User: The target is a HotDog ACOT-type domain-containing protein from Bifidobacterium.

Target sequence: MTESIYKVHIGDFFVEPRMLNHLRITHGGAMIRECDSALGLLAEKYVNGRVLTVSIRDFSFKQRTHVGDRIDFEVTMIATSTHTMTFYVNVLMLGFGRQPVTVGEGVFVFIAVDENFNPSPVPALEVHSSDQEKFIRAVRKRYGLSLDDVAAA

Starting nanobody: QVQLQESGGGLEQAGDSLRLSCAASGLTFSVVLEGWFRQAPGKEREFVAYISLLDDKKYYTNSVKGRFTISRDNAKNTVYLQMNSLKPEDTAVYYCARLELRRRGGVDEPIYYWGQGTQVTVSS

Predicted starting complex, target first:
């Protein structure tokens, strides 16, 4: 049974000065780079192999962040193909004693490759609960992705 | 459907340089990676170099690092492989490769395309 990637947390870091633009607001590209690095590690574990980022879609920021803000990436695998993995990312700002706040979101696509950069197999997405199924369907609908093959096992 | 055409192959002496070109034509979708593979007689096709169009990151197989350089001219829709300090072991048919994303049924699918190949021969 492949482990489920449903609302898995792969971040948990503080915004650093090197990530700011000249207005002392987190640079969007720096946040995307942090997210890509953390997701790459997760994807490598999932396929037990090398991966490459092939798409970053509709990444948007809903709130500005500043040095000292605590950031977490909550990720869900929403689709797989023979050689690709699609992740939805919810960028959270964590507050002391408060509910996390979404400050951004986006979709990343990775491809699995072997040591010679030939495409390699990706384990098929497994849906293990109705909550996971509903979440994946809602996200796929929002991003214009197929709703086929989304059913709890 | 994209068509890839390699050019620039030939016969060279060890230590010489050669530049391969791959021009793309036809229907193109979201291009992700462009690069080069090679196949020597009796061997499997092996990766040589890729360039990511997402972030311009370049990847090389170990045996060519420091000798080969991949680059792209977006205006000409052409990818290049500059091959310096050629060795007899570089003798192979070089294939241009392209990964595109195709939207099908609301889902992006990766599809690989290959050129016909160009021969590179390096003599001692």
């Amino acid at each position: 049974m492949t482990e489920s990637i449903y609302k898995v947390h792969i971040g948990d870091f503080f915004v650093e000065p090197r990530m700011l633009n000249h207005l002392r607001i987190t640079h969007g590209g720096a946040m995307i780079r942090e997210c890509d690095s953390a997701l790459g590690l997760l994807a490598e574990k999932y396929v037990n192999g090398r991966v490459l980022t092939v798409s970053i879609r509709d990444f948007s920021f809903k709130q500005r962040t500043h040095v000292g803000d605590r950031i977490d990436f909550e990720v869900t695998m929403i689709a797989t193909s023979t050689h690709t993995m699609t992740f939805y990312v919810n960028v959270l700002m964590l507050g002391f004693g408060r509910q996390p706040v979404t400050v951004g979101e986006g979709v990343f696509v990775f491809i699995a490759v072997d040591e010679n950069f030939n495409p390699s197999p990706v384990p098929a997405l497994e849906v293990h609960s109705s909550d996971q199924e509903k979440f994946i369907r809602a996200v796929r609908k929002r991003y214009g992705l197929s709703l086929d093959d989304v059913a709890a096992a | 459907q994209v068509q890839l055409q390699e050019s620039g192959g030939g016969l060279e002496q060890a230590g010489d340089s050669l530049r391969l070109s791959c021009a793309a034509s036809g229907l193109t979708f979201s291009v992700v990676l462009e690069g080069w593979f090679r196949q020597a007689p009796g061997k499997e096709r092996e990766f040589v170099a890729y360039i990511s169009l997402l972030d311009d990151k370049k990847y090389y197989t170990n045996s060519v690092k420091g000798r080969f350089t991949i680059s792209r001219d977006n205006a000409k829709n052409t990818v290049y492989l500059q091959m310096n300090s050629l060795k007899p072991e570089d003798t192979a048919v070089y294939y241009c490769a392209r990964l595109e994303l195709r939207r099908r049924g609301g889902v992006d699918e990766p599809i690989y395309y290959w050129g016909q190949g160009t021969q590179v021969t390096v003599s001692s």

Reply: All structures and binding outcomes here are computed predictions, not measurements.

User: Numbering each chain sequentially, would P110M strengthen the binder's grip?

Reply: No, the predicted grip weakens. P110, in CDR3, only grazes target T84, and the mutant cannot be placed reliably, so the contacts offer no explanation.

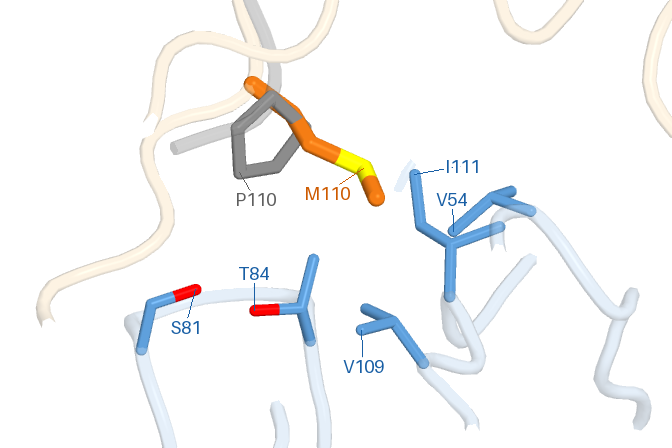
P110M overlaid on the earlier pose near target T84 and I111, with the old side chain gray, the new orange and target residues blue. Throughout, dashed lines are the polar contacts of just the one model drawn; the description keeps to bonds found in a majority of the models.

User: Should D108I go into the affinity-maturation round?

Reply: No, it is predicted to undermine binding. D108 in CDR3 forms a salt bridge with target R57. Isoleucine cannot pair with that charge, which may be why no dependable pose emerges.

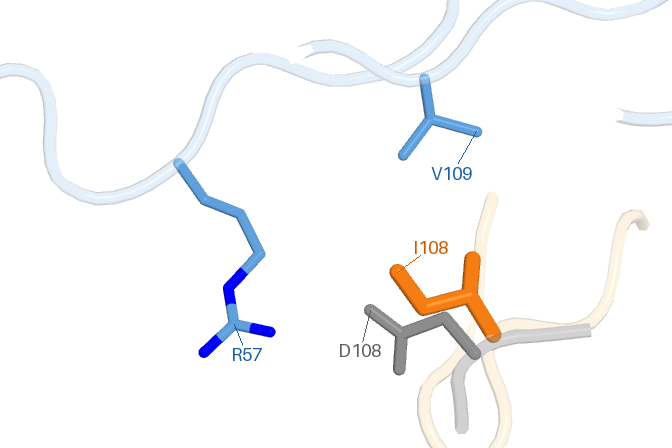
D108I beside target R57 and V109.

User: How would you characterise the impact of R103E with P110K on the bound state?

Reply: The modelled bound state is destabilised. Reversing the charge of CDR3's R103 might relieve repulsion from target R57, but lysine also replaces a rigid proline. The pose is uncertain, and the effects cannot be separated.

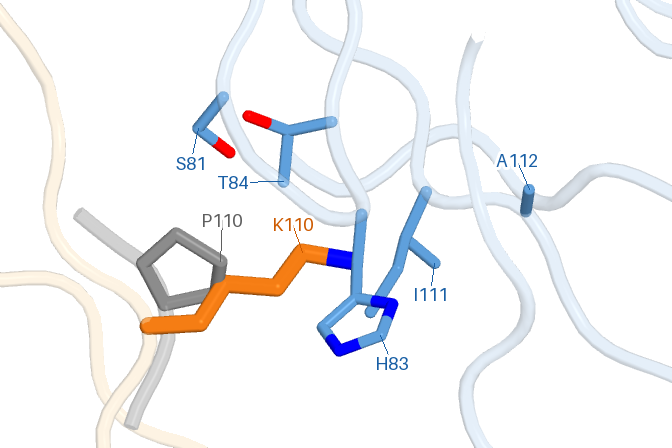
P110K overlaid on the earlier pose near target H83, T84 and I111.

User: Would L33I, L101Y and Y112L together tighten the grip?

Reply: No, they are expected to loosen it, so the starting sequence remains the working design. There, CDR1's L33 brushes target L52, while in CDR3, L101 skims target V54 and S55 and Y112 rests on target P119. The mutant has no convincing placement to show which edit matters.

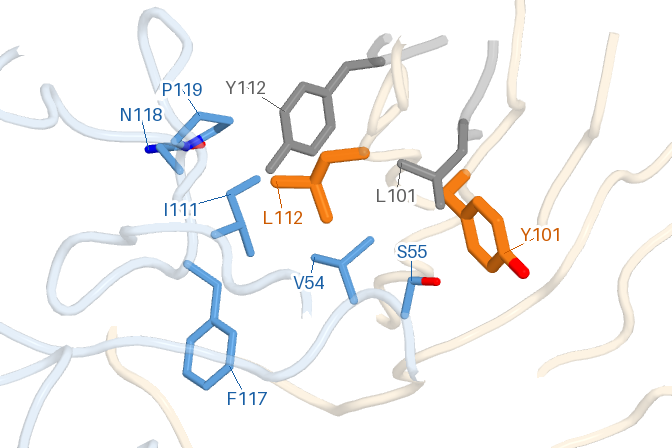
L101Y and Y112L with target V54, S55 and P119.

User: Does D55F belong in affinity maturation?

Reply: Yes, it boosts predicted binding and enters the working design. This CDR2 aspartate has no steady partner, whereas phenylalanine lies against target I32, R33, D36, T53 and I56. Burying more surface and removing a negative charge near target D36 could both help. The pose also shifts, bringing binder L33 onto target F117, binder L54 onto target S55, and binder K57 into a salt bridge with target D36.

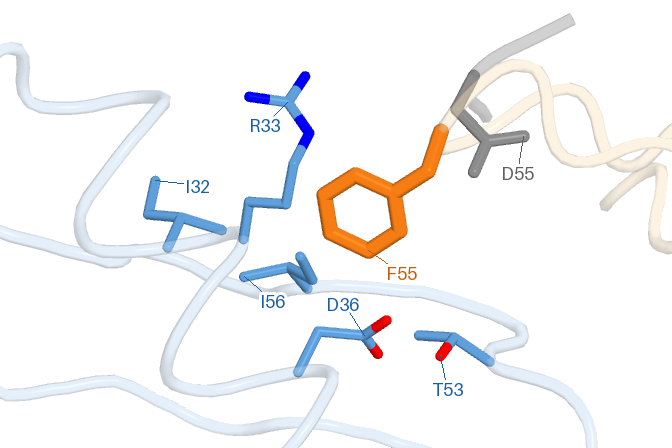
D55F with target I32, R33, D36, T53 and I56.

User: What do L33Q, Y59K and Y112F do to the bound state?

Reply: They are predicted to destabilise it severely. Binder L33 and CDR2's Y59 both cover target L52 and F117, and binder Y112 hydrogen-bonds to that phenylalanine's backbone. The mutant's pose is unresolved, perhaps because polar groups suit this greasy patch poorly, or because the Y112 hydroxyl is gone.

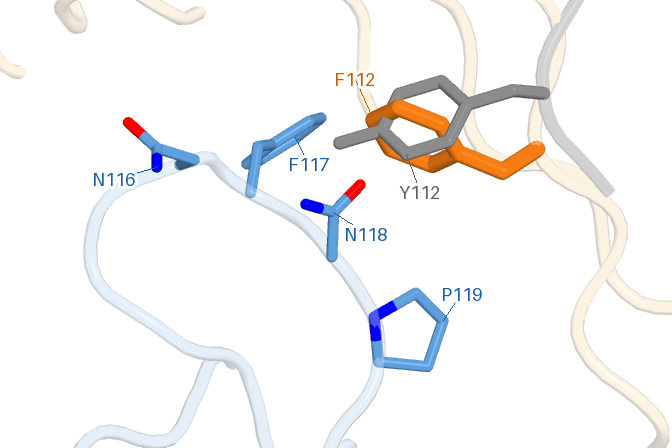
Y112F near target F117, N118 and P119.

User: Would D108Y strengthen the grip?

Reply: No, predicted binding stays roughly where it is. Binder D108 now only brushes target R57 and S81. Tyrosine hydrogen-bonds to that arginine without a clear benefit, so the working design keeps aspartate.

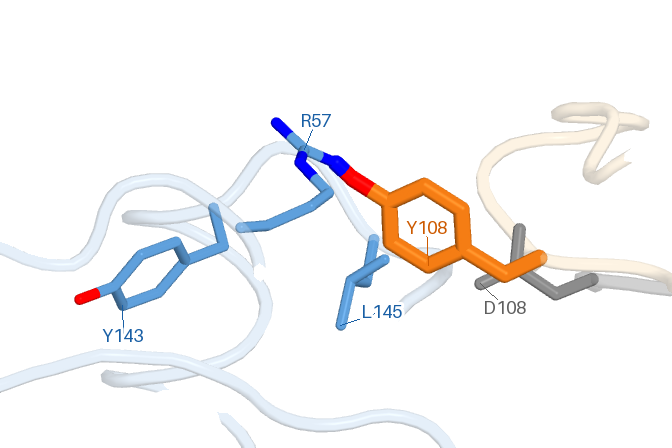
D108Y near target R57 and L145, with the old binder overlaid on the new pose.

User: Should F55L go into the maturation round?

Reply: It is optional, as computed binding seems unaffected, and F55 stays. Of the ring's partners, leucine keeps only target T53, but new contacts elsewhere, including binder L54 with target V54, may compensate. An aromatic ring appears unnecessary here.

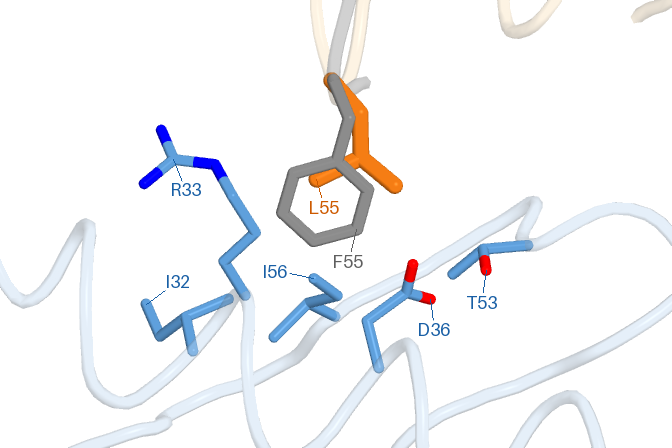
F55L with target I32, T53 and I56.

User: How does Y59G affect the bound state?

Reply: Its predicted stability is essentially unaltered. Glycine gives up the packing against target L52 and F117, suggesting that this tyrosine contributes less than its contacts imply. The working design retains Y59.

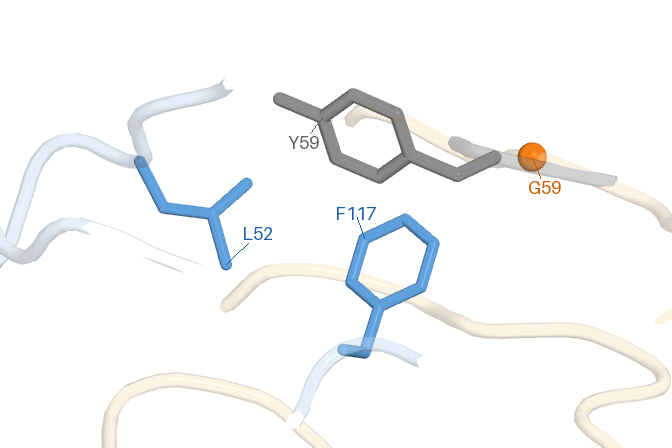
Y59G beside target L52 and F117.

User: Would P110N improve the binder's hold?

Reply: No, the modelled hold is far weaker. Binder P110 now nestles against target H83, I111 and P119, and with asparagine no reliable pose appears. A polar amide probably suits this largely nonpolar site badly, and the loop may also lose rigidity.

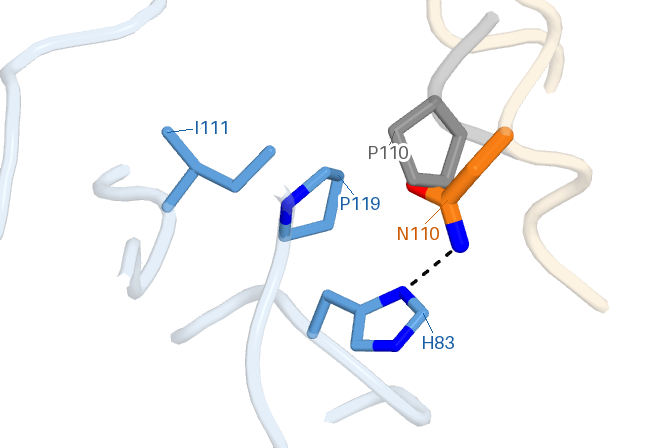
P110N with target H83, I111 and P119.

User: Should L54I and Y112S go forward together?

Reply: Yes, they improve predicted binding, and both join the working design. In CDR2, isoleucine keeps leucine's contacts with target T53, S55 and I56 and adds V54 on the same strand. Serine gives up tyrosine's contacts with target F117 and N118, while framework R45 and F47 gain backbone hydrogen bonds with target N116. Isoleucine's branching may fit the strand better, but neither edit is tested alone.

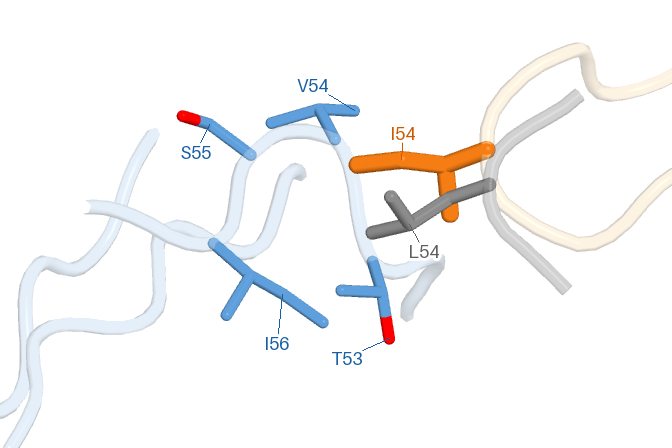
L54I along target T53, V54, S55 and I56.

User: How would you characterise the effect of K57R?

Reply: The computed bound state is stabilised, and the edit is kept. Binder K57, in CDR2, has no steady partner by this stage, whereas arginine forms a salt bridge with D36 on a target helix. The charge is unchanged, so arginine's reach and broad hydrogen-bonding head probably explain the gain.

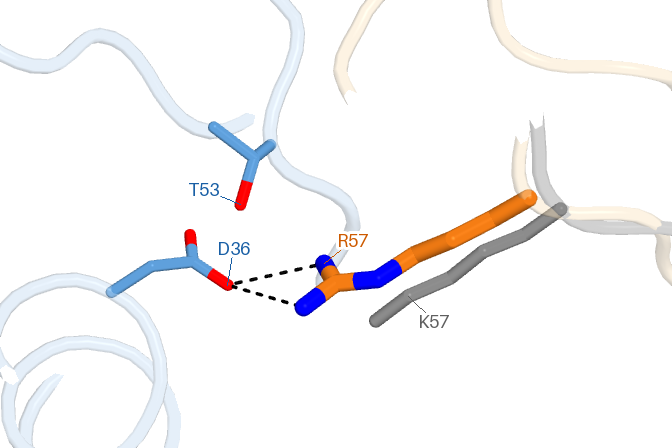
Binder K57R near target D36 and T53.

User: Would Y59H strengthen the grip?

Reply: No, the predicted grip weakens sharply. Histidine loses the packing on target L52 and F117, and binder F47 lets go of target N116. Since glycine is tolerated here, losing tyrosine cannot be the whole reason; histidine itself may disturb how the binder sits.

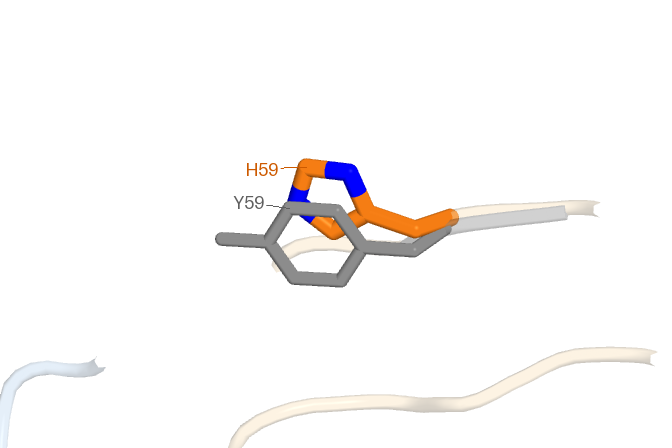
Y59H with the old binder overlaid on the new pose and no target residue close enough to draw.

User: Should V107I, D108Y and P110L enter the maturation round?

Reply: Yes, this CDR3 set is expected to boost binding and is carried forward. Binder position 107 trades target S81 for S146. Y108 replaces aspartate's re-formed salt bridge to target R57 with a hydrogen bond and lies against target R57, V109 and L145. L110 keeps proline's partners, and binder R103 and G106 gain hydrogen bonds to the target backbone at G144 and S146, respectively. D108Y alone is neutral in an earlier design, so the gain may depend on its neighbours.

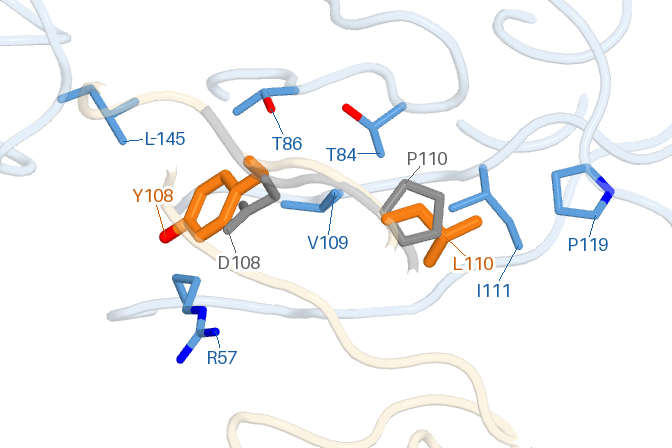
D108Y and P110L with target R57, V109, I111, P119 and L145.

User: What impact do binder edits R57E and L110K have on the bound state?

Reply: It is greatly destabilised in the prediction, with no trustworthy pose. Glutamate would face the like charge of target D36 instead of forming a salt bridge, and lysine would bring charge to where leucine meets target H83, I111 and P119. Either could be responsible.

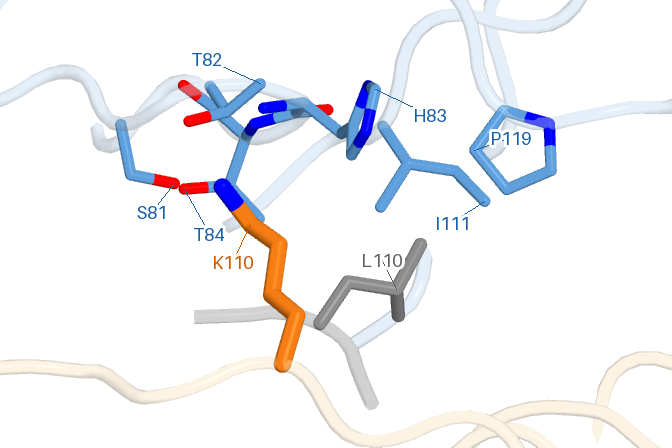
L110K overlaid on the earlier pose near target H83, I111 and P119.

User: Would L33M, S52T and Y108T give a firmer grip?

Reply: No, a much weaker one is predicted. Binder L33 rests on target L52, CDR2's S52 just reaches target T53, and Y108 spans target R57, V109 and L145. Threonine is probably too short to replace that ring, but the mutant's placement is uncertain and no edit is isolated.

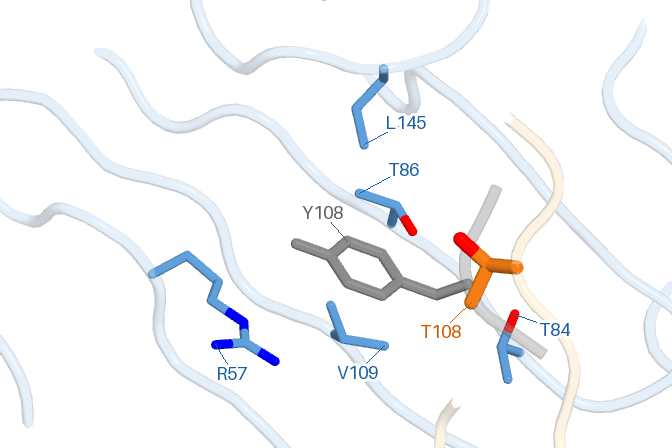
Y108T overlaid on the earlier pose near target R57, V109 and L145.

User: Do R103L and S112Q belong in affinity maturation?

Reply: Yes, predicted binding improves, and the working design takes both. Leucine gives up arginine's hydrogen bond to the target G144 backbone and only skims target R57, G144 and L145. Binder position 112 grazes target P119 before and after. Removing positive charge near target R57 might help, but the contacts do not explain the gain.

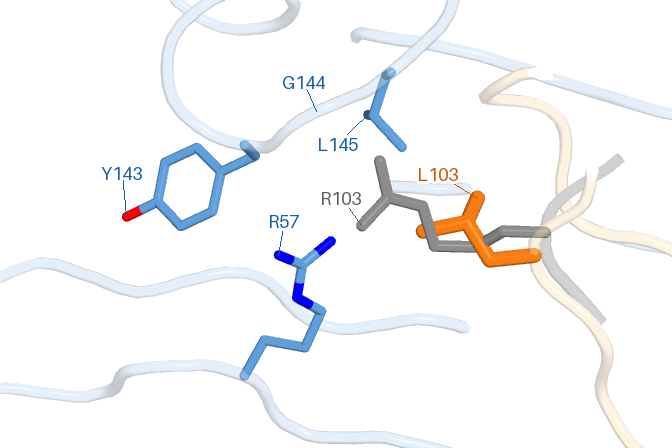
R103L near target R57, G144 and L145.

User: Which design comes out best?

Reply: This last mutant, with a confidently modelled interface and far better predicted binding than the start. It carries L54I, D55F, K57R, R103L, V107I, D108Y, P110L and Y112Q.

Final sequence: QVQLQESGGGLEQAGDSLRLSCAASGLTFSVVLEGWFRQAPGKEREFVAYISLIFDRKYYTNSVKGRFTISRDNAKNTVYLQMNSLKPEDTAVYYCARLELRLRGGIYELIQYWGQGTQVTVSS

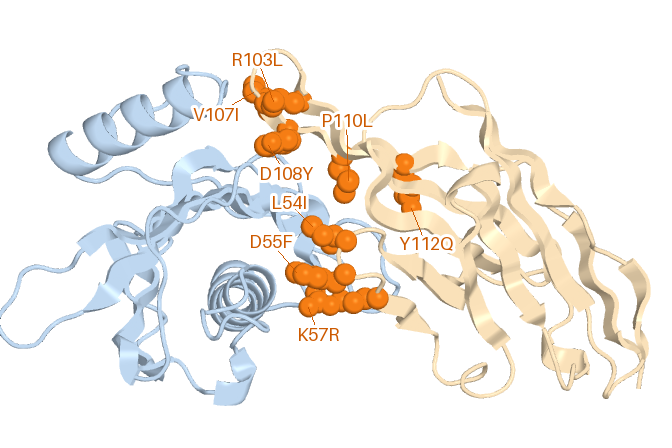
The whole final complex, target pale blue and binder pale orange, with side chains that differ from the start as orange spheres.

User: What does this target want from a binder?

Reply: The predictions most clearly favor two CDR2 features: a hydrophobic residue at 55, phenylalanine or leucine, near target T53, and arginine at 57 to pair with target D36.

Combined edits also support binder I54 along target T53 to I56, Y108 between target R57, V109 and L145, and L110 against target I111 and P119. Binder L33, F47, Y50 and Y59 cover the patch around target L52, N116 and F117, while binder position 112 needs no aromatic ring.

The predictions disfavor asparagine at binder position 110 and histidine at 59, along with methionine at 110 and isoleucine at 108 in the starting design, so hydrophobicity alone is not enough. Lysine at 110, glutamate at 57 and threonine at 108 also look best avoided in the binder, though each appears only alongside other edits.